Side-chain replacements in a minibinder against a Niveibacterium YciI family protein

The starting design is a 94-residue minibinder that rests its third and fourth helices against a mostly helical patch of a YciI family protein from Niveibacterium. All structures and effects on binding described here are computed, not measured.

Target sequence: MFLILLDYVAPAAEIDRHVEAHRRHLAEQYAAGRLLLSGPQVPREGGVIIACVRAREEVEAVMLRDPFVVADVVRYRVIEFVARASHPALGSFIEAPTV

Starting binder sequence: QSLEEIIDEIERELEAQPRIPPDQRAELMRAVADYRRVVRSGRASPEEYDDAAQTVIEAGARIVSTLGEAAEPLMALLRKLVRQEEKEAERRAQ

Modelled complex:
């Protein structure tokens, strides 16, 4: 499992110019089974993405296509973690996708 | 900046970064050489452009995953490459 922490490094107006494209990118990744959960931080200083892929390199390949990353308006960190426990409804998602 | 100029910068970074494992350096070097051929052909299908660009991204992502922060110069070049490829893809689609 991977936690991806995005920090905004551009003004809100610049971030907002890329939000729709970023959401479309995430929708493609959800459809491909790579993402479990995502959303803006509170306060809105960045974002959080939880990926259910097998390898860090898959996360990096996903992020290189992210419009926020391409436009250089975010920095991100990738934290790998072991899903030792989860809500029972998430059981099939805590492993890498079966692609 | 042209795709070939960005590819040239990637090749220079690959030569300059001693921490890249030799197999990963060779993989990305092959991927960018193939991408350069596709770009120079001027006649590749949209699928061929996409496949070649994706191969570069995946090979680059392996190096970024291995080196972490030390890959920042390569990461910056890969971002430029993706941005420029997207512009070229839009131009080809009209």
């Amino acid at each position: 499992m991977f936690l991806i922490l995005l920090d905004y490094v551009a003004p809100a107006a610049e971030i907002d110019r890329h939000v729709e494209a970023h959401r479309r990118h995430l929708a493609e990744q959800y459809a491909a089974g790579r993402l479990l959960l995502s959303g803006p931080q509170v306060p809105r200083e960045g974002g959080v993405i939880i990926a259910c892929v097998r390898a860090r390199e898959e996360v990096e390949a996903v992020m290189l296509r992210d419009p926020f990353v391409v436009a250089d308006v975010v920095r991100y960190r990738v934290i790998e973690f072991v899903a030792r426990a989860s809500h029972p409804a998430l059981g099939s998602f805590i492993e890498a996708p079966t692609v | 900046q042209s795709l070939e100029e960005i590819i040239d910068e990637i090749e220079r970074e690959l030569e300059a970064q001693p921490r890249i494992p030799p197999d990963q350096r060779a993989e990305l070097m092959r991927a960018v050489a193939d991408y350069r051929r596709v770009v120079r052909s001027g006649r590749a299908s949209p699928e061929e452009y996409d496949d070649a660009a994706q191969t570069v991204i995946e090979a680059g992502a392996r190096i970024v995953s291995t080196l972490g922060e030390a890959a920042e110069p390569l990461m910056a070049l890969l971002r430029k490459l993706v941005r420029q490829e997207e512009k070229e893809a839009e131009r080809r689609a009209q």

On binder helix 3, Gln54, Ile57, Ala61, Arg62, Val64 and Ser65 follow the target surface from Arg65 back to Arg56. On helix 4, Met75, Leu78, Arg79, Val82 and Arg83 cover target Leu64, Val69, Val70, Asp72 and Tyr76. Both chains have an alanine at position 61, and the two touch. Each round makes replacements in the baseline, meaning the best binder so far, and is compared with it.

Round 1 combines I57Q and A61H on helix 3. Binder Ile57 lies against target Ala61, Leu64 and Arg65, and binder Ala61 against target Glu60 and Ala61. The variant ranks far worse, and no reliable pose emerges. Polar or bulky groups may fit poorly on this closely packed surface, although the two effects cannot be separated.

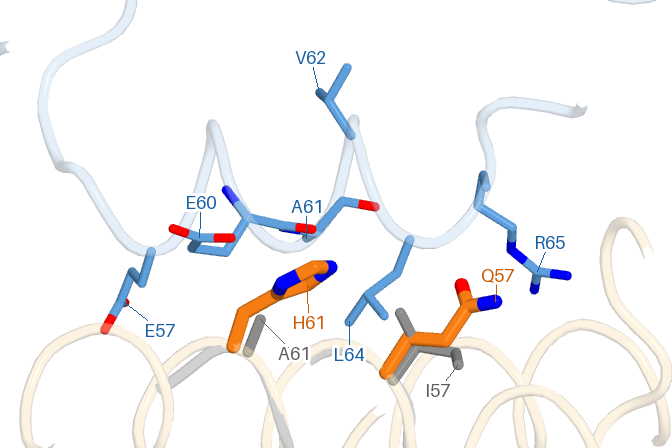
I57Q and A61H overlaid on the baseline pose near target Glu60, Ala61, Leu64 and Arg65, with old side chains gray, new ones orange and target residues blue. Only one of the repeated predictions is pictured each time, with dashes for its possible hydrogen bonds; the text goes by what most predictions agree on, which may be fewer bonds.

Round 2 makes A61Q alone, changing the methyl group that meets target Glu60 and Ala61. Predicted affinity is much lower. The binder cannot be placed with confidence, which suggests that the helices approach too closely here to admit a glutamine.

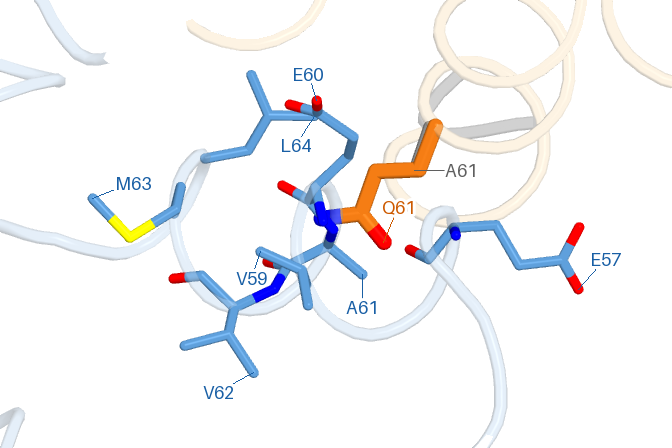
A61Q overlaid on the baseline pose, near target Glu57, Glu60, Ala61 and Leu64.

In round 3, R79A replaces a helix 4 arginine that contacts target Val69 and forms a salt bridge with target Asp72. The change is predicted to be strongly deleterious, and the pose becomes uncertain. Alanine has neither the reach nor the charge of arginine, and either loss could contribute.

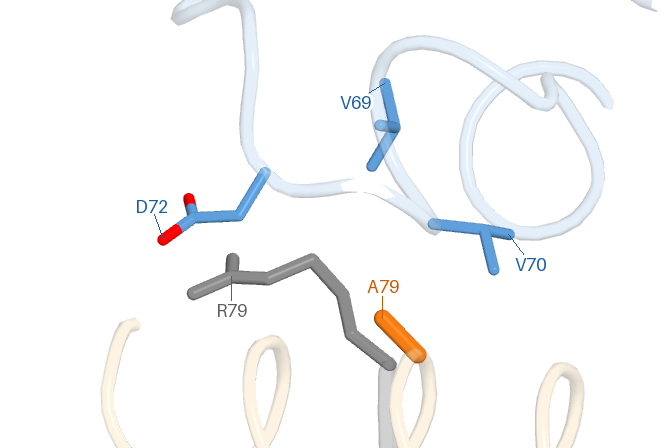
R79A beside target Val69, Val70 and Asp72.

Round 4 introduces S65A on helix 3, where the serine sits against target Arg56 and Glu57. This variant outperforms the starting design in silico and becomes the baseline. Alanine touches the same residues, so the gain may come from its greater helix propensity, or from no longer having a hydroxyl to partly bury.

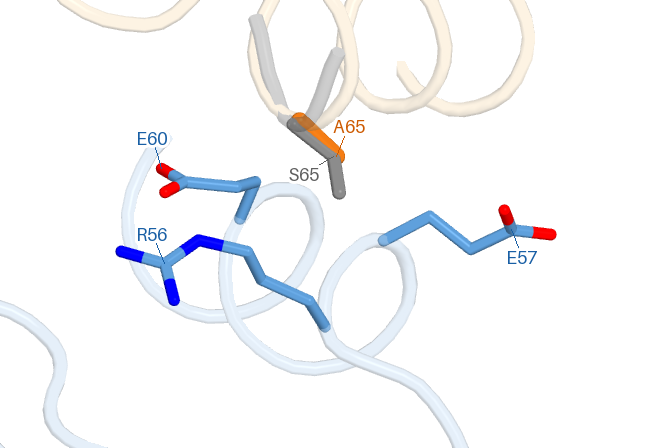
S65A beside target Arg56, Glu57 and Glu60.

Round 5 tests V82T at a helix 4 valine in contact with target Val70. The replacement is predicted to be highly damaging, and it yields no dependable pose. Threonine has nearly the shape of valine but trades a methyl for a hydroxyl, so this contact probably needs to be nonpolar.

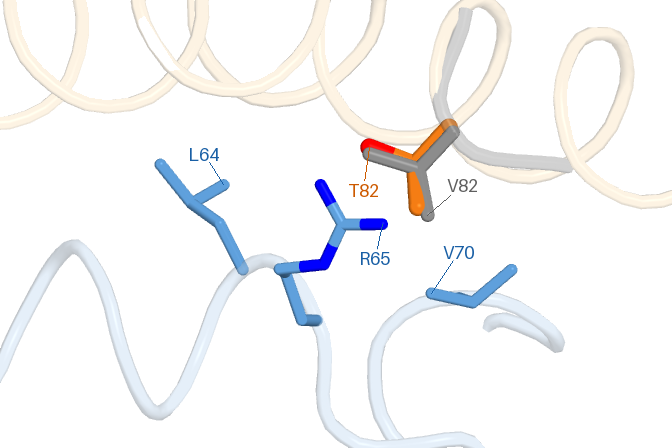
V82T with target Leu64, Arg65 and Val70.

Round 6 pairs I57L with A65D. In this baseline, binder Ile57 touches target Ala61 and Leu64, while binder Ala65 touches target Arg56 and Glu57. The pair underperforms by a wide margin in silico, leaving the binding mode unresolved. Aspartate may be repelled by target Glu57, and leucine branches differently from isoleucine, but neither effect is isolated.

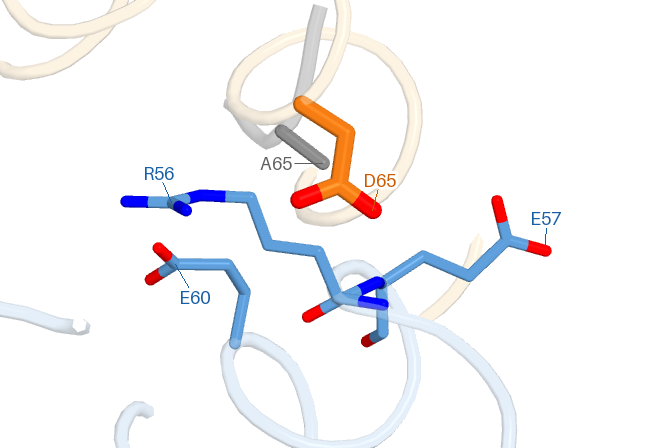
A65D overlaid on the baseline pose, near target Arg56, Glu57 and Glu60.

In round 7, I57H alone changes the isoleucine resting on target Ala61 and Leu64. Predicted affinity is far lower, with no trustworthy placement of the binder. A flat, polar imidazole is probably a poor substitute for a branched hydrocarbon against these aliphatic residues.

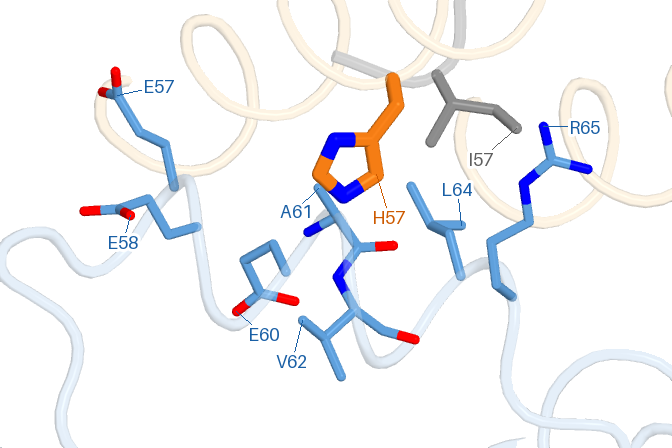
I57H overlaid on the baseline pose, near target Ala61, Leu64 and Arg65.

Round 8 applies R62N to the helix 3 arginine that lies along target Glu57 and pairs with its charge. The variant ranks worse. Asparagine only grazes that glutamate, and a new salt bridge from binder Glu85 to target Arg65 does not make up the difference. A longer or positively charged side chain seems to suit this position.

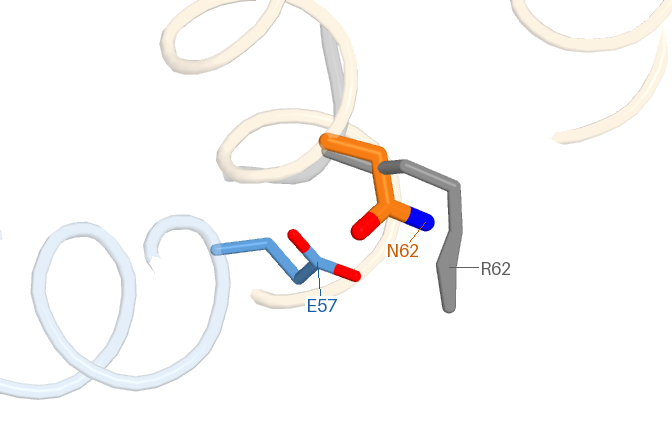
R62N opposite target Glu57.

Round 9 returns to the valine facing target Val70, with V82F. The effect is predicted to be severely deleterious. Phenylalanine still reaches that residue, but binder Ile57 loses contact with target Leu64, as though the large ring props the neighboring part of the interface open.

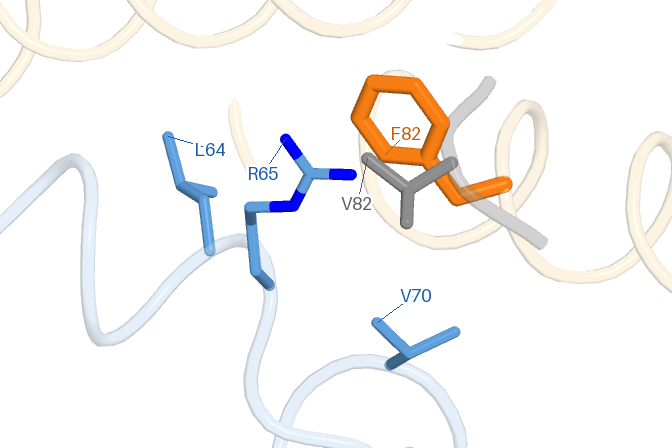
V82F with target Leu64, Arg65 and Val70.

Round 10 makes I57W, again at the isoleucine that meets target Ala61 and Leu64. It ranks much worse than the baseline. No convincing pose is found, plausibly because the rigid indole is too large for the space between the helices.

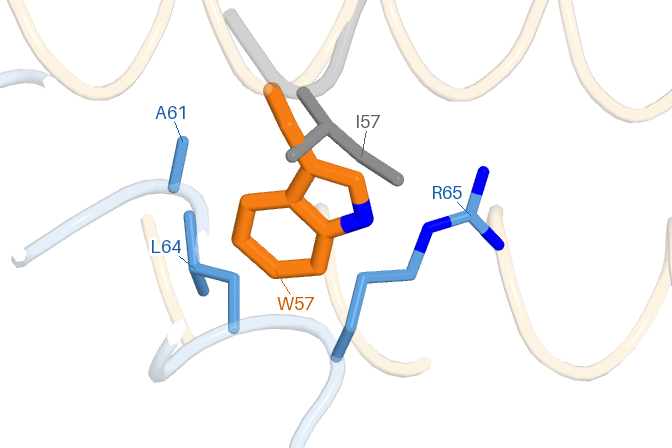
I57W overlaid on the baseline pose, near target Ala61, Leu64 and Arg65.

In round 11, A53L replaces a helix 3 alanine that only brushes target Arg65. Predicted affinity is higher, and A53L joins S65A in the baseline. Leucine also makes only marginal contact with that arginine, so its contacts do not explain the improvement.

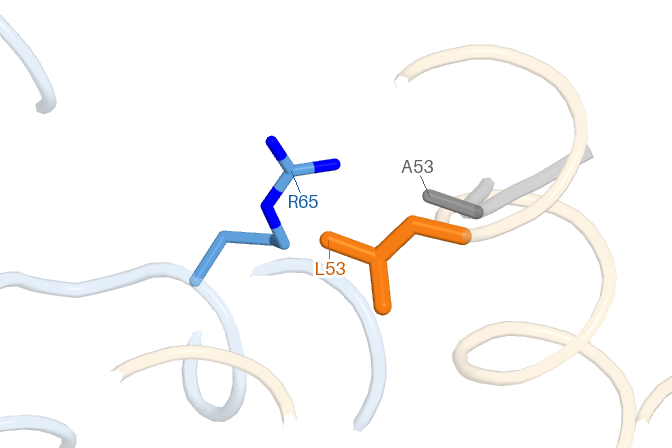
A53L next to target Arg65.

Round 12 changes the same position with L53W, starting from the leucine at the fringe of target Arg65. The variant greatly underperforms in silico. Tryptophan makes no closer contact, and a baseline salt bridge between binder Asp50 and target Arg65 disappears. The ring may disturb an ion pair that leucine leaves room for.

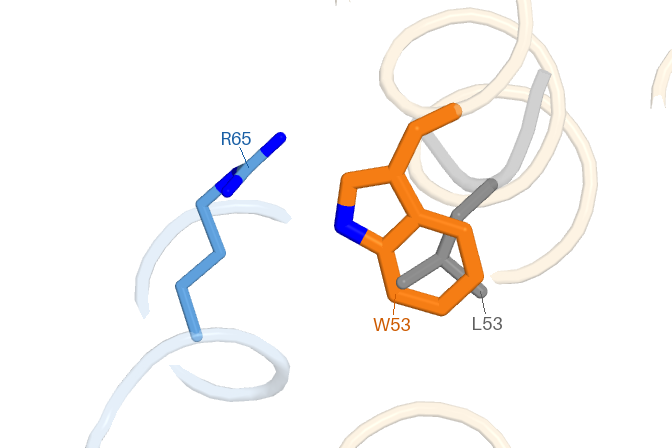
L53W next to target Arg65.

Round 13 combines I57Y and R62L. Binder Ile57 now contacts target Ala61, Leu64 and Arg65, and binder Arg62 has its salt bridge to target Glu57. Together the replacements are predicted to be very damaging. Tyrosine keeps the same neighbors, but leucine finds no stable partner and the binder shifts. Binder Ala61 and Val64 lose their packing around target Glu60, while binder Asp50 and Gln54 engage target Arg34, and Gln54 also hydrogen bonds to the backbone of target Glu58. Added bulk, lost charge or both could drive the movement.

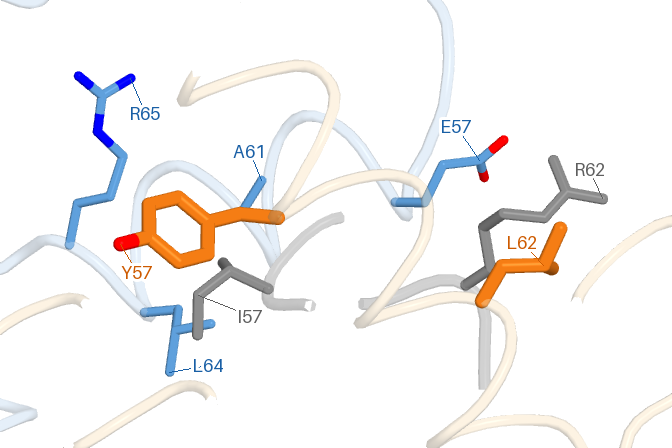
I57Y and R62L with target Glu57, Ala61, Leu64 and Arg65.

Round 14 tries V82A at the valine that touches target Val70. Predicted affinity is substantially lower. Alanine retains the contact, but the salt bridge from binder Arg79 to target Asp72 is lost. With smaller, larger and more polar side chains all disfavored, the site appears to select for both the size and the hydrophobicity of valine.

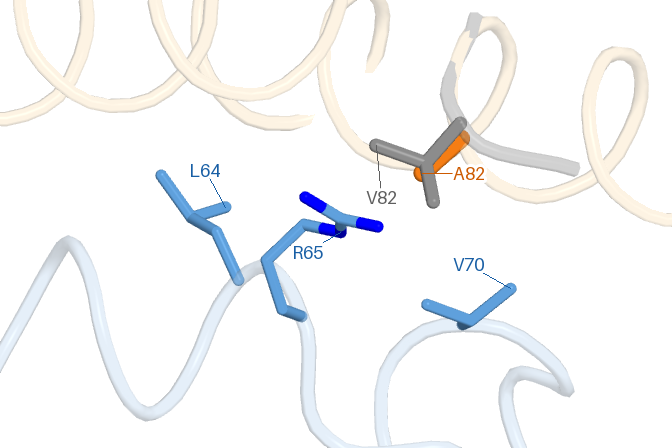
V82A with target Leu64, Arg65 and Val70.

In round 15, M75V replaces a helix 4 methionine that leans on target Tyr76. The change is predicted to be neutral and is not carried forward. Valine leaves the tyrosine and just skims target Leu64, suggesting that the methionine contact contributes little.

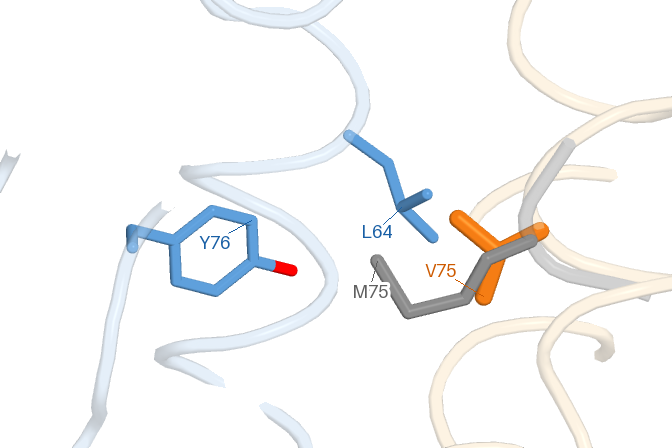
M75V near target Leu64 and Tyr76.

Round 16 makes R83K on helix 4, where the arginine rests on target Val70 and hydrogen bonds to its backbone. Lysine is predicted to be tolerated, ranking about level, and the baseline stays unchanged. The packing persists, but the hydrogen bond goes, as does the salt bridge from binder Arg79 to target Asp72. Neither seems indispensable, so losing that bridge is unlikely to explain R79A or V82A fully.

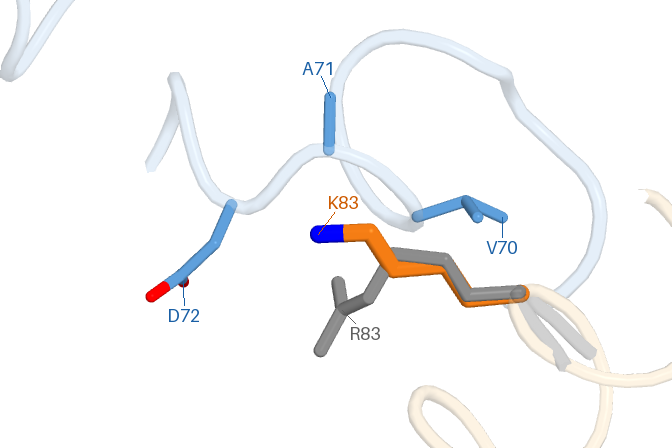
R83K beside target Val70, Ala71 and Asp72.

Round 17 couples I57L with A61G, at the isoleucine touching target Ala61, Leu64 and Arg65 and the alanine touching target Glu60 and Ala61. The variant ranks far worse and has no well-defined pose. Glycine may remove useful packing and loosen helix 3, while leucine may fit less well than isoleucine. Because I57L is not tested alone, its share is unknown.

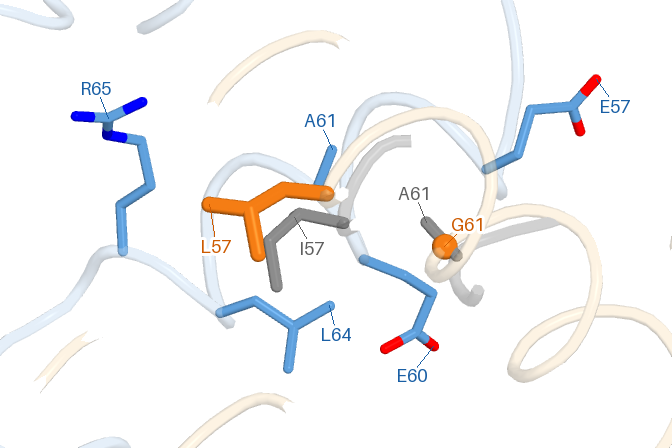
I57L and A61G with target Glu60, Ala61, Leu64 and Arg65.

Round 18 brings together R62K and M75A, replacing the arginine paired with target Glu57 and the methionine against target Tyr76. The variant outperforms the baseline in silico, and both replacements are kept. Lysine lies along Glu57 without a salt bridge, alanine lightly touches target Leu64, and binder Arg83 gains a salt bridge to target Asp72. Helix 4 may settle more favorably, but the gain cannot be assigned to either replacement.

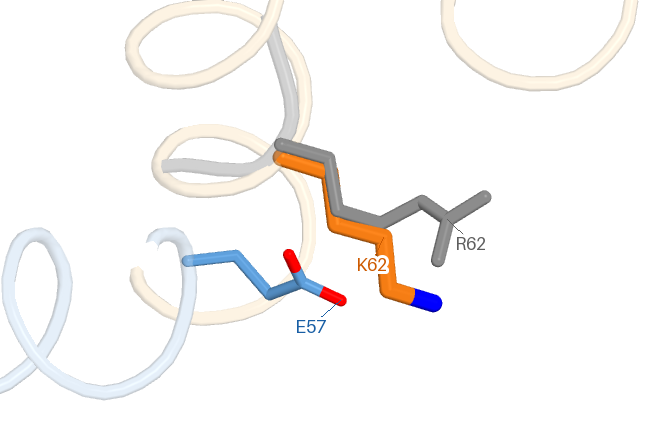
R62K opposite target Glu57.

The best design overall carries A53L, R62K, S65A and M75A. It ranks far better than the starting design, and its interface is predicted with confidence.

Final binder sequence: QSLEEIIDEIERELEAQPRIPPDQRAELMRAVADYRRVVRSGRASPEEYDDALQTVIEAGAKIVATLGEAAEPLAALLRKLVRQEEKEAERRAQ

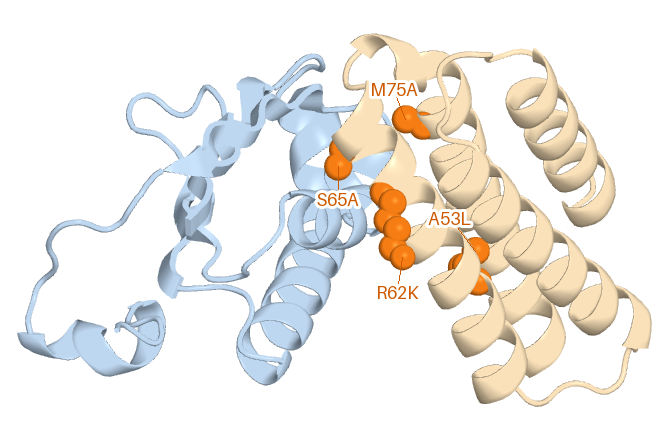
The final complex, with the target pale blue, the binder pale orange and side chains that differ from the start shown as orange spheres.

Against this target, the predictions favor a center of closely sized nonpolar side chains. Binder Ile57 and Leu78 cover target Leu64, and binder Val82 meets target Val70. Alanine is favored at binder positions 61 and 65, where helix 3 runs close to the target. Around this center, long basic side chains suit binder position 62, facing target Glu57, and positions 79 and 83, near target Val70 and Asp72, although individual salt bridges can come and go. Leucine is preferred at binder position 53, where in the final model it joins Asp50 and Gln54 around target Arg65. Position 75 does not appear to need a large side chain.

The predictions disfavor aromatic rings at binder positions 53, 57 and 82, added bulk at 61, a smaller or polar residue at 82, and short neutral side chains at 62 or 79. Glycine at 61 and aspartate at 65 are also suspect, though each is seen only alongside I57L.